# Shaping a minibinder for a Cytophagales DUF4843 domain-containing protein

Target sequence: MKKNLSALLMVIGLATSCFKEYDYTFDQAGLVEFEDAVRNAPAPGAAFPIIGVPRTQGVRNLQVNLVGRPLPSPEILSISVDTAVSAFLSPTIIRAVEGTHFRLNEREIILKADTNFTVCPFTILNPGVVAGRQALVVLRLEGGPTVLPSENYRRVGFRIDLR

Starting binder, 65 residues: MELDESVKFIFRFPDGSKFTIFYYRKDGKYYRNITFYDKGSSDYLYNKDFPISKERYERVIRSYQ

The two are predicted to dock like this:
Amino acid sequence: MKKNLSALLMVIGLATSCFKEYDYTFDQAGLVEFEDAVRNAPAPGAAFPIIGVPRTQGVRNLQVNLVGRPLPSPEILSISVDTAVSAFLSPTIIRAVEGTHFRLNEREIILKADTNFTVCPFTILNPGVVAGRQALVVLRLEGGPTVLPSENYRRVGFRIDLR
Amino acid sequence: MELDESVKFIFRFPDGSKFTIFYYRKDGKYYRNITFYDKGSSDYLYNKDFPISKERYERVIRSYQ
Repeated sequence: MKKNLSALLMVIGLATSCFKEYDYTFDQAGLVEFEDAVRNAPAPGAAFPIIGVPRTQGVRNLQVNLVGRPLPSPEILSISVDTAVSAFLSPTIIRAVEGTHFRLNEREIILKADTNFTVCPFTILNPGVVAGRQALVVLRLEGGPTVLPSENYRRVGFRIDLR
Repeated sequence: MELDESVKFIFRFPDGSKFTIFYYRKDGKYYRNITFYDKGSSDYLYNKDFPISKERYERVIRSYQ
């Protein structure tokens, strides 16, 4: 009589998917995030992506997604221009000026009840050619009364090509 | 053979509903899936895959190994 230790070891050695599950109790409605911040990679070492866009782009409807339970009533979400950008500036990358390089007229947008996204109109303005220059603007989600901004995906930058 | 790594976060609401955020890779591409389950249901109410960069995916995997 021989027990087959090789068969036992092969059974124990059967591959399983290598994954981790993290289980939380969540007492908030959810998180809000920029679609462009999720979809695009930041540069190495950066916390958020900066997307190159042509000065001729015009209106870019920024999608803002709800991650979580759809809300039972509408909620106003706030968006701001993040002015703490000096670390990203250089002789060729200047601070974008609202009214010259971009327009963000709607800083409060409505996330309707029972939906999972909304849009924020963001306008790229064309001031004409500026040799060797690009203009940088960073947008930041501030969230709403019950939905909080996602720390990983609340910021997205735009580098407007003036060349 | 190294198996594909993935990370799932499960967020449970007091009413018994939940949503999950699932980072995975498939066919050389990288994804962030968001799924919401209404209370008492094994079927999702919505499910969306977001294609993401390798760098986004790897940051999460490294942070939650």

The target site includes a strand from K20 to T25, flanked by loop residues F19 and F26. It also takes in V67 to P70 and a helical patch carrying E35, V38 and R39. Every structure and binding outcome here is computed, not measured.

Each design makes one or more swaps in the parent, the best binder so far. The starting binder has no reliable pose on the target.

## The binder's sheet

What does swapping R to L at position 32, in the third strand, do?

Prediction: The design is predicted to bind worse, so R32 stays. Neither version docks convincingly, leaving no contacts to explain why.

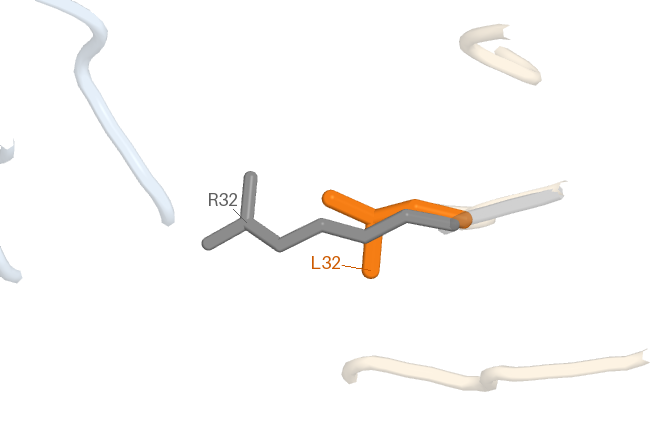
R to L at position 32, overlaid with the old side chain gray and the new orange; target residues, elsewhere blue, are too distant to appear. These views use one predicted model apiece and draw its polar contacts as dashes; a bond that most other predictions lack is treated as absent in the text.

What about F to Y at position 13, in the first strand?

Prediction: Predicted affinity increases, and this design becomes the parent. A credible pose emerges, with Y13 against target F26 and R69 and hydrogen-bonded to the backbone of A29 and R69. The added hydroxyl probably anchors the ring.

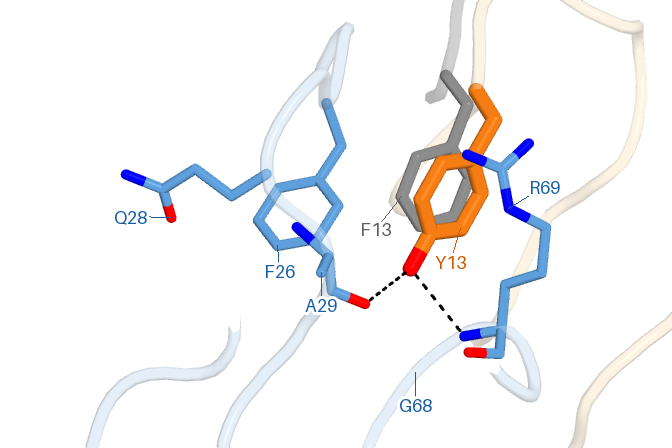
F to Y at position 13, with target F26, A29 and R69.

How does F to M at position 19, in the second strand, fare?

Prediction: This swap is predicted to impair binding and is dropped. Methionine keeps target V67 and G68 but loses F26, suggesting that a ring bridges them better. Binder L3 and I21 also lose packing.

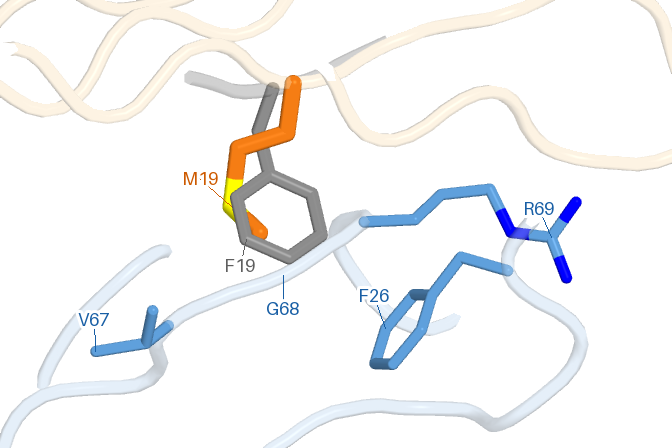
F to M at position 19, with target F26, V67 and G68.

What follows from P to E at position 51, in the fourth strand?

Prediction: The design is predicted to bind better, and E51 is carried forward. Proline rested on target R39; glutamate only grazes it, while binder F50 now packs there. A more regular strand or favorable charge may help.

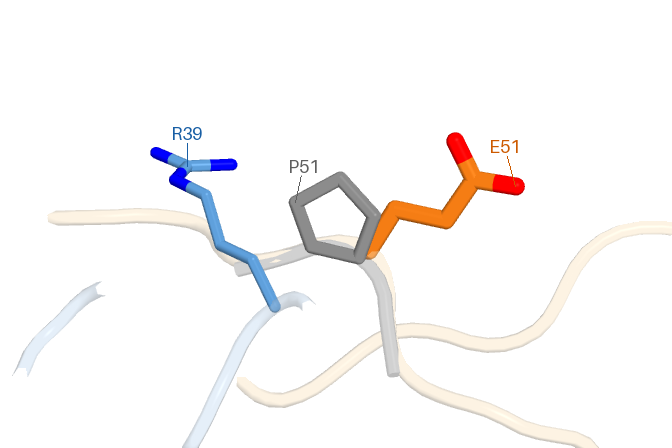
P to E at position 51, beside target R39.

## The target's strand and nearby loops

What happens with D to L at position 4, F to H at position 9 and R to M at position 12?

Prediction: Predicted affinity decreases sharply, and the parent stands. L4 and H9 add packing, and M12 keeps its backbone bonds, but the packing and salt bridge with target D23 disappear. That loss is a plausible cause, though no swap is tested alone.

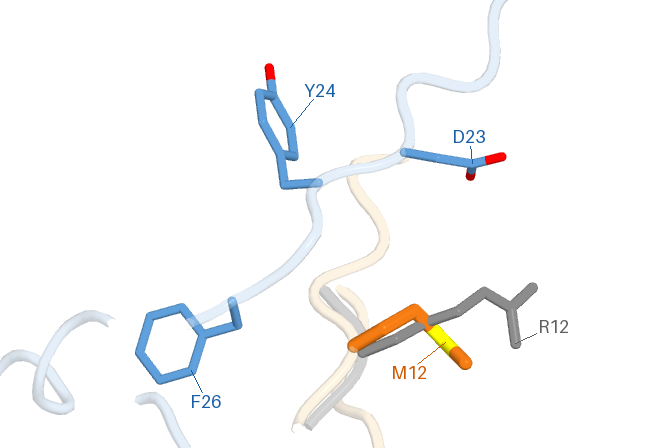
R to M at position 12, with target D23, Y24 and F26.

And E to N at position 5 with F to Q at position 11?

Prediction: Predicted affinity is about the same, and neither is kept. N5, in a loop, meets target Y22. Q11, in the first strand, trades packing on target Y24 for hydrogen bonds to D27 and Q28. Backbone bonds lost elsewhere may offset these gains.

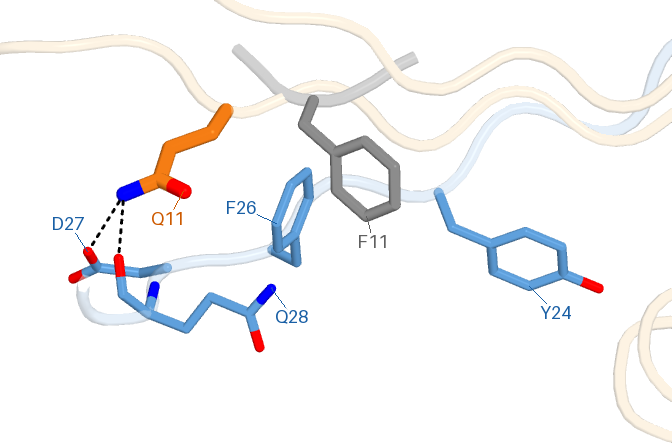
F to Q at position 11, with target Y24, F26, D27 and Q28.

What comes of E to D at position 2, S to A at position 6 and Y to H at position 64?

Prediction: Together they are predicted to improve binding, and all enter the parent. Binder loop residues A6 and L3 now lie against target F19, although position 6 loses a backbone bond to target C18. In the helix, H64 keeps target Y22 and adds a bond from its backbone to K20. D2 makes no lasting contact. The credit cannot be divided.

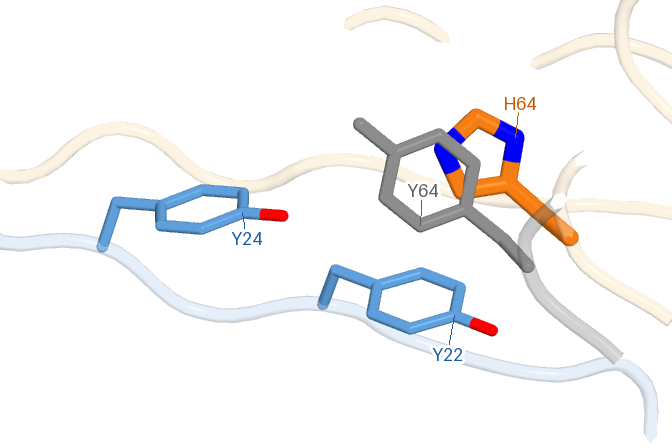
Y to H at position 64, with target Y22 and Y24.

## The target's helical patch and R69 loop

Does E to A at position 55, in the binder's helix, matter?

Prediction: The design is predicted to bind much like the parent, which stays. Glutamate only brushed target A41 and P42, so alanine's lack of contact probably costs little.

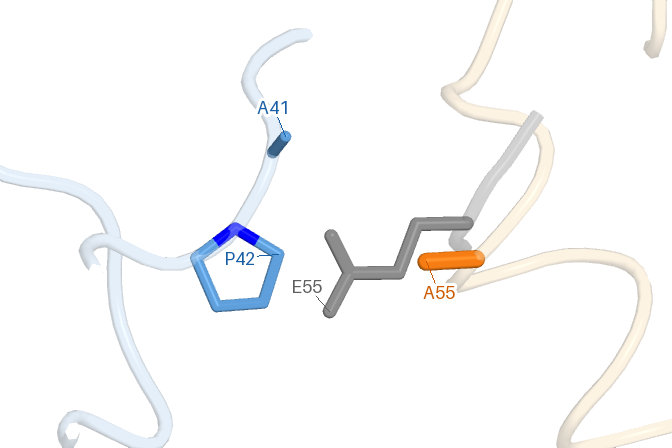
E to A at position 55, with target A41 and P42.

How about F to L at position 9 with R to Y at position 32?

Prediction: The pair is predicted to bind far worse and is discarded. L9 still meets target Y22 and adds Y24. Y32 replaces a salt bridge to target E33 with a hydrogen bond and loses V38. The pose shifts, and binder K48 and F50 lose target E35. The missing charge may matter, but either swap could contribute.

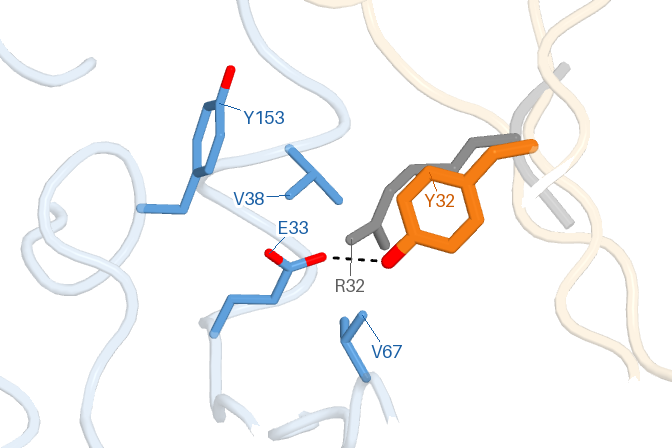
R to Y at position 32, with target E33, V38, V67 and Y153.

What results from Y to F at position 13, F to N at position 50 and E to N at position 55?

Prediction: Predicted affinity decreases greatly, so none is retained. F13 still packs but cannot hydrogen-bond to the backbone of target R69. N50 bonds to target E35 but gives up packing on E35 and R39, and N55 has no stable contact. Both patches may be weakened.

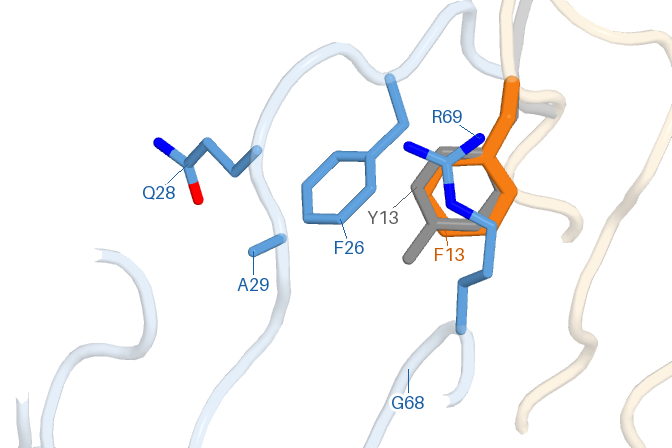
Y to F at position 13, with target F26, A29 and R69.

What does Y to V at position 13 do alone?

Prediction: It is predicted to impair binding severely, and Y13 stays. Valine scarcely reaches target F26 and loses R69 entirely, while binder K48 loses its salt bridge to target E35. Tyrosine's reach and hydroxyl both appear useful.

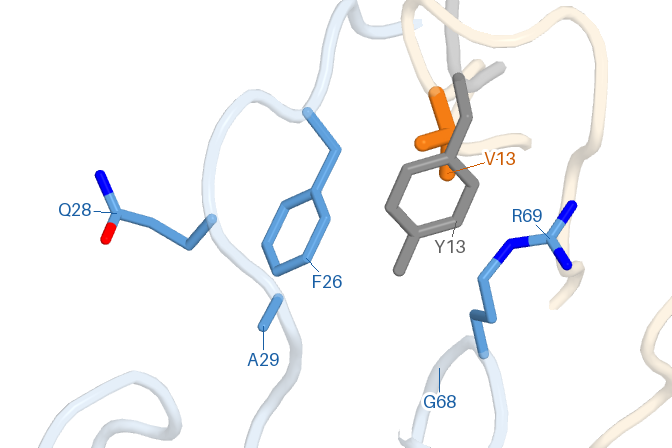
Y to V at position 13, with target F26, A29 and R69.

Where does E to A at position 51 lead?

Prediction: Predicted affinity decreases, and E51 remains. Both residues merely skim target R39, so direct contacts do not explain the difference. Longer-range attraction to that arginine would fit glutamate's advantage over both alanine and proline.

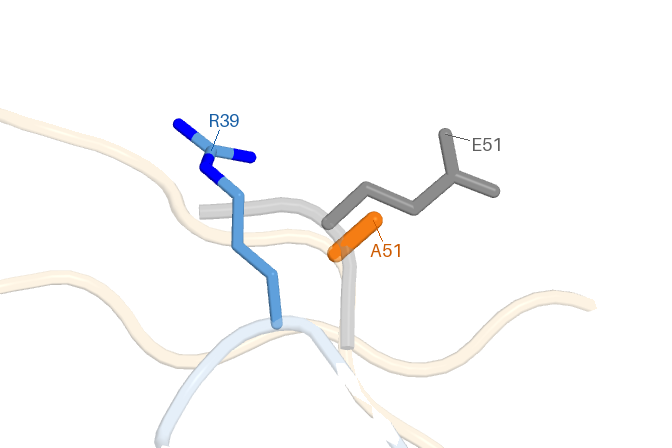
E to A at position 51, beside target R39.

What about K to H at position 48 with R to A at position 56?

Prediction: This design is predicted to bind better and becomes the parent. In the fourth strand, H48 exchanges a salt bridge with target E35 for a hydrogen bond and removes a positive charge near target R39. In the helix, A56 gives up arginine's bonds to target A37 and N40 and its packing on P42 and Y153. Binder Y13, S17 and E51 gain hydrogen bonds. Reduced repulsion may contribute, but neither swap is isolated.

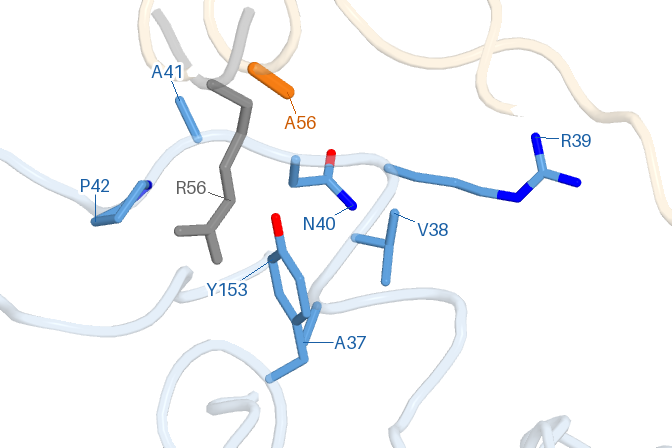
R to A at position 56, with target A37 to P42 and Y153.

## The binder's strands and adjoining loops

How do F to L at position 11, Y to H at position 46 and I to V at position 52 combine?

Prediction: Predicted affinity holds roughly level, and the parent stays. L11 and V52 preserve their packing partners. H46, in the fourth strand, bonds to the target backbone at D114 instead of G68 and adds packing on T115, while binder Y13 and S17 lose hydrogen bonds. These changes may cancel.

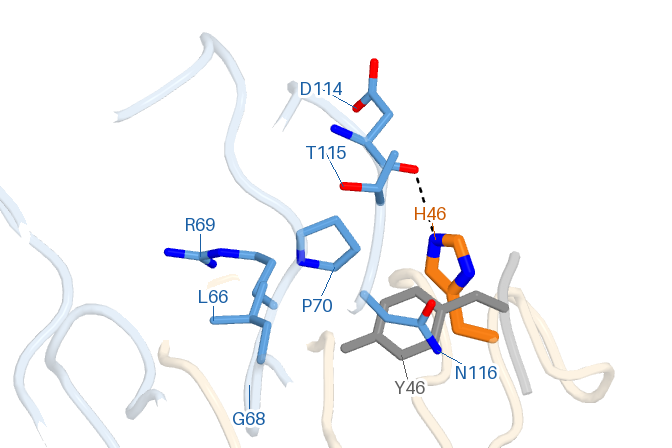
Y to H at position 46, with target G68, P70 and D114 to N116.

And I to V at position 52 by itself?

Prediction: The swap is predicted to leave binding about unchanged and is not adopted. This loop residue still rests on target V38 and R39, so the smaller side chain seems sufficient.

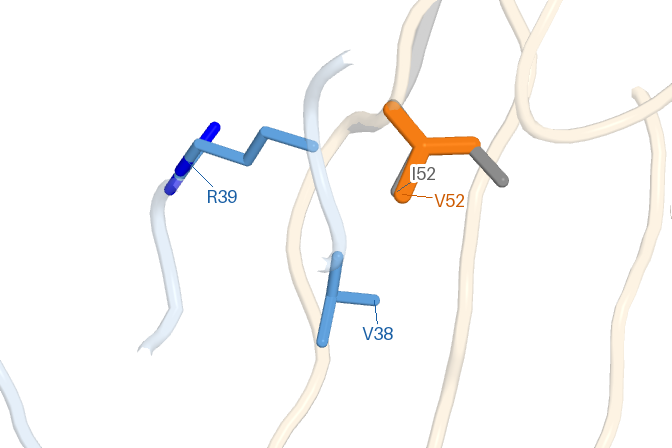
I to V at position 52, with target V38 and R39.

What does L to F at position 3 change?

Prediction: The design is predicted to bind about equally well, and L3 stays. Either side chain covers target F19, and added contacts from binder A6, I10 and H48 bring no clear benefit.

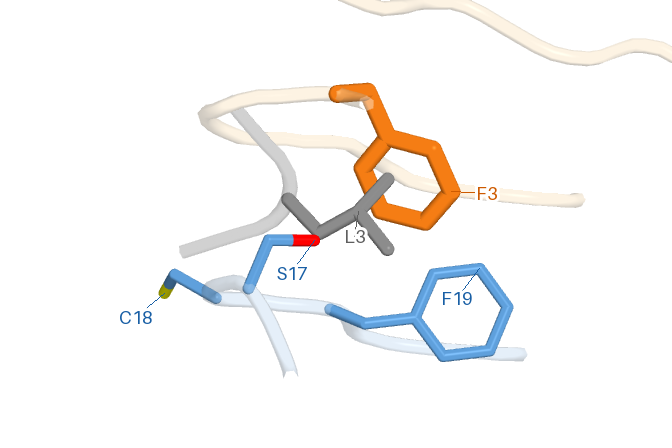
L to F at position 3, overlaid, with target S17, C18 and F19.

## The whole interface

The best design: MDLDEAVKFIFRYPDGSKFTIFYYRKDGKYYRNITFYDKGSSDYLYNHDFEISKEAYERVIRSHQ

It carries D2, A6, Y13, H48, E51, A56 and H64. Its interface is confidently modelled, and it is predicted to bind far better than the start.

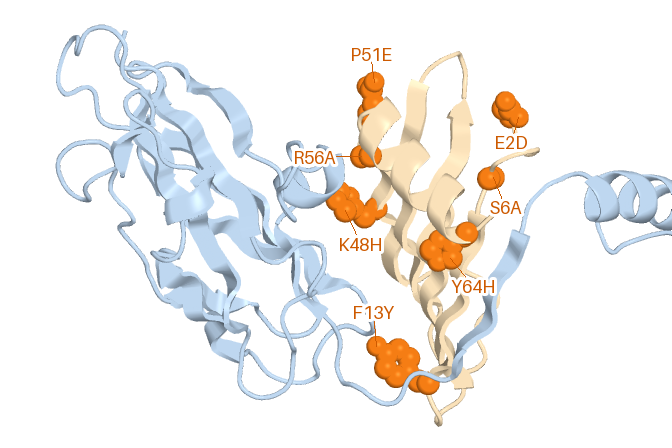
The final complex, with the target pale blue, the binder pale orange and side chains changed from the start as orange spheres.

The predictions favor a binder whose residues 6 to 12 pair backbone to backbone with the target's strand. They favor tyrosine at 13, packing on target F26 and R69 while bonding to nearby backbone, and phenylalanine at 19, spanning target F26 and V67. Glutamate suits position 51, near target R39.

Combined swaps suggest, less firmly, keeping binder R12 and R32 opposite target D23 and E33, an aromatic ring at 50, and histidine at 48 with alanine at 56. Positions 3, 52 and 55 tolerate the alternatives tried alone. The predictions argue against shrinking the side chain at 13, removing the ring at 19 and, more tentatively, breaking those arginine salt bridges or placing positive charge beside target R39.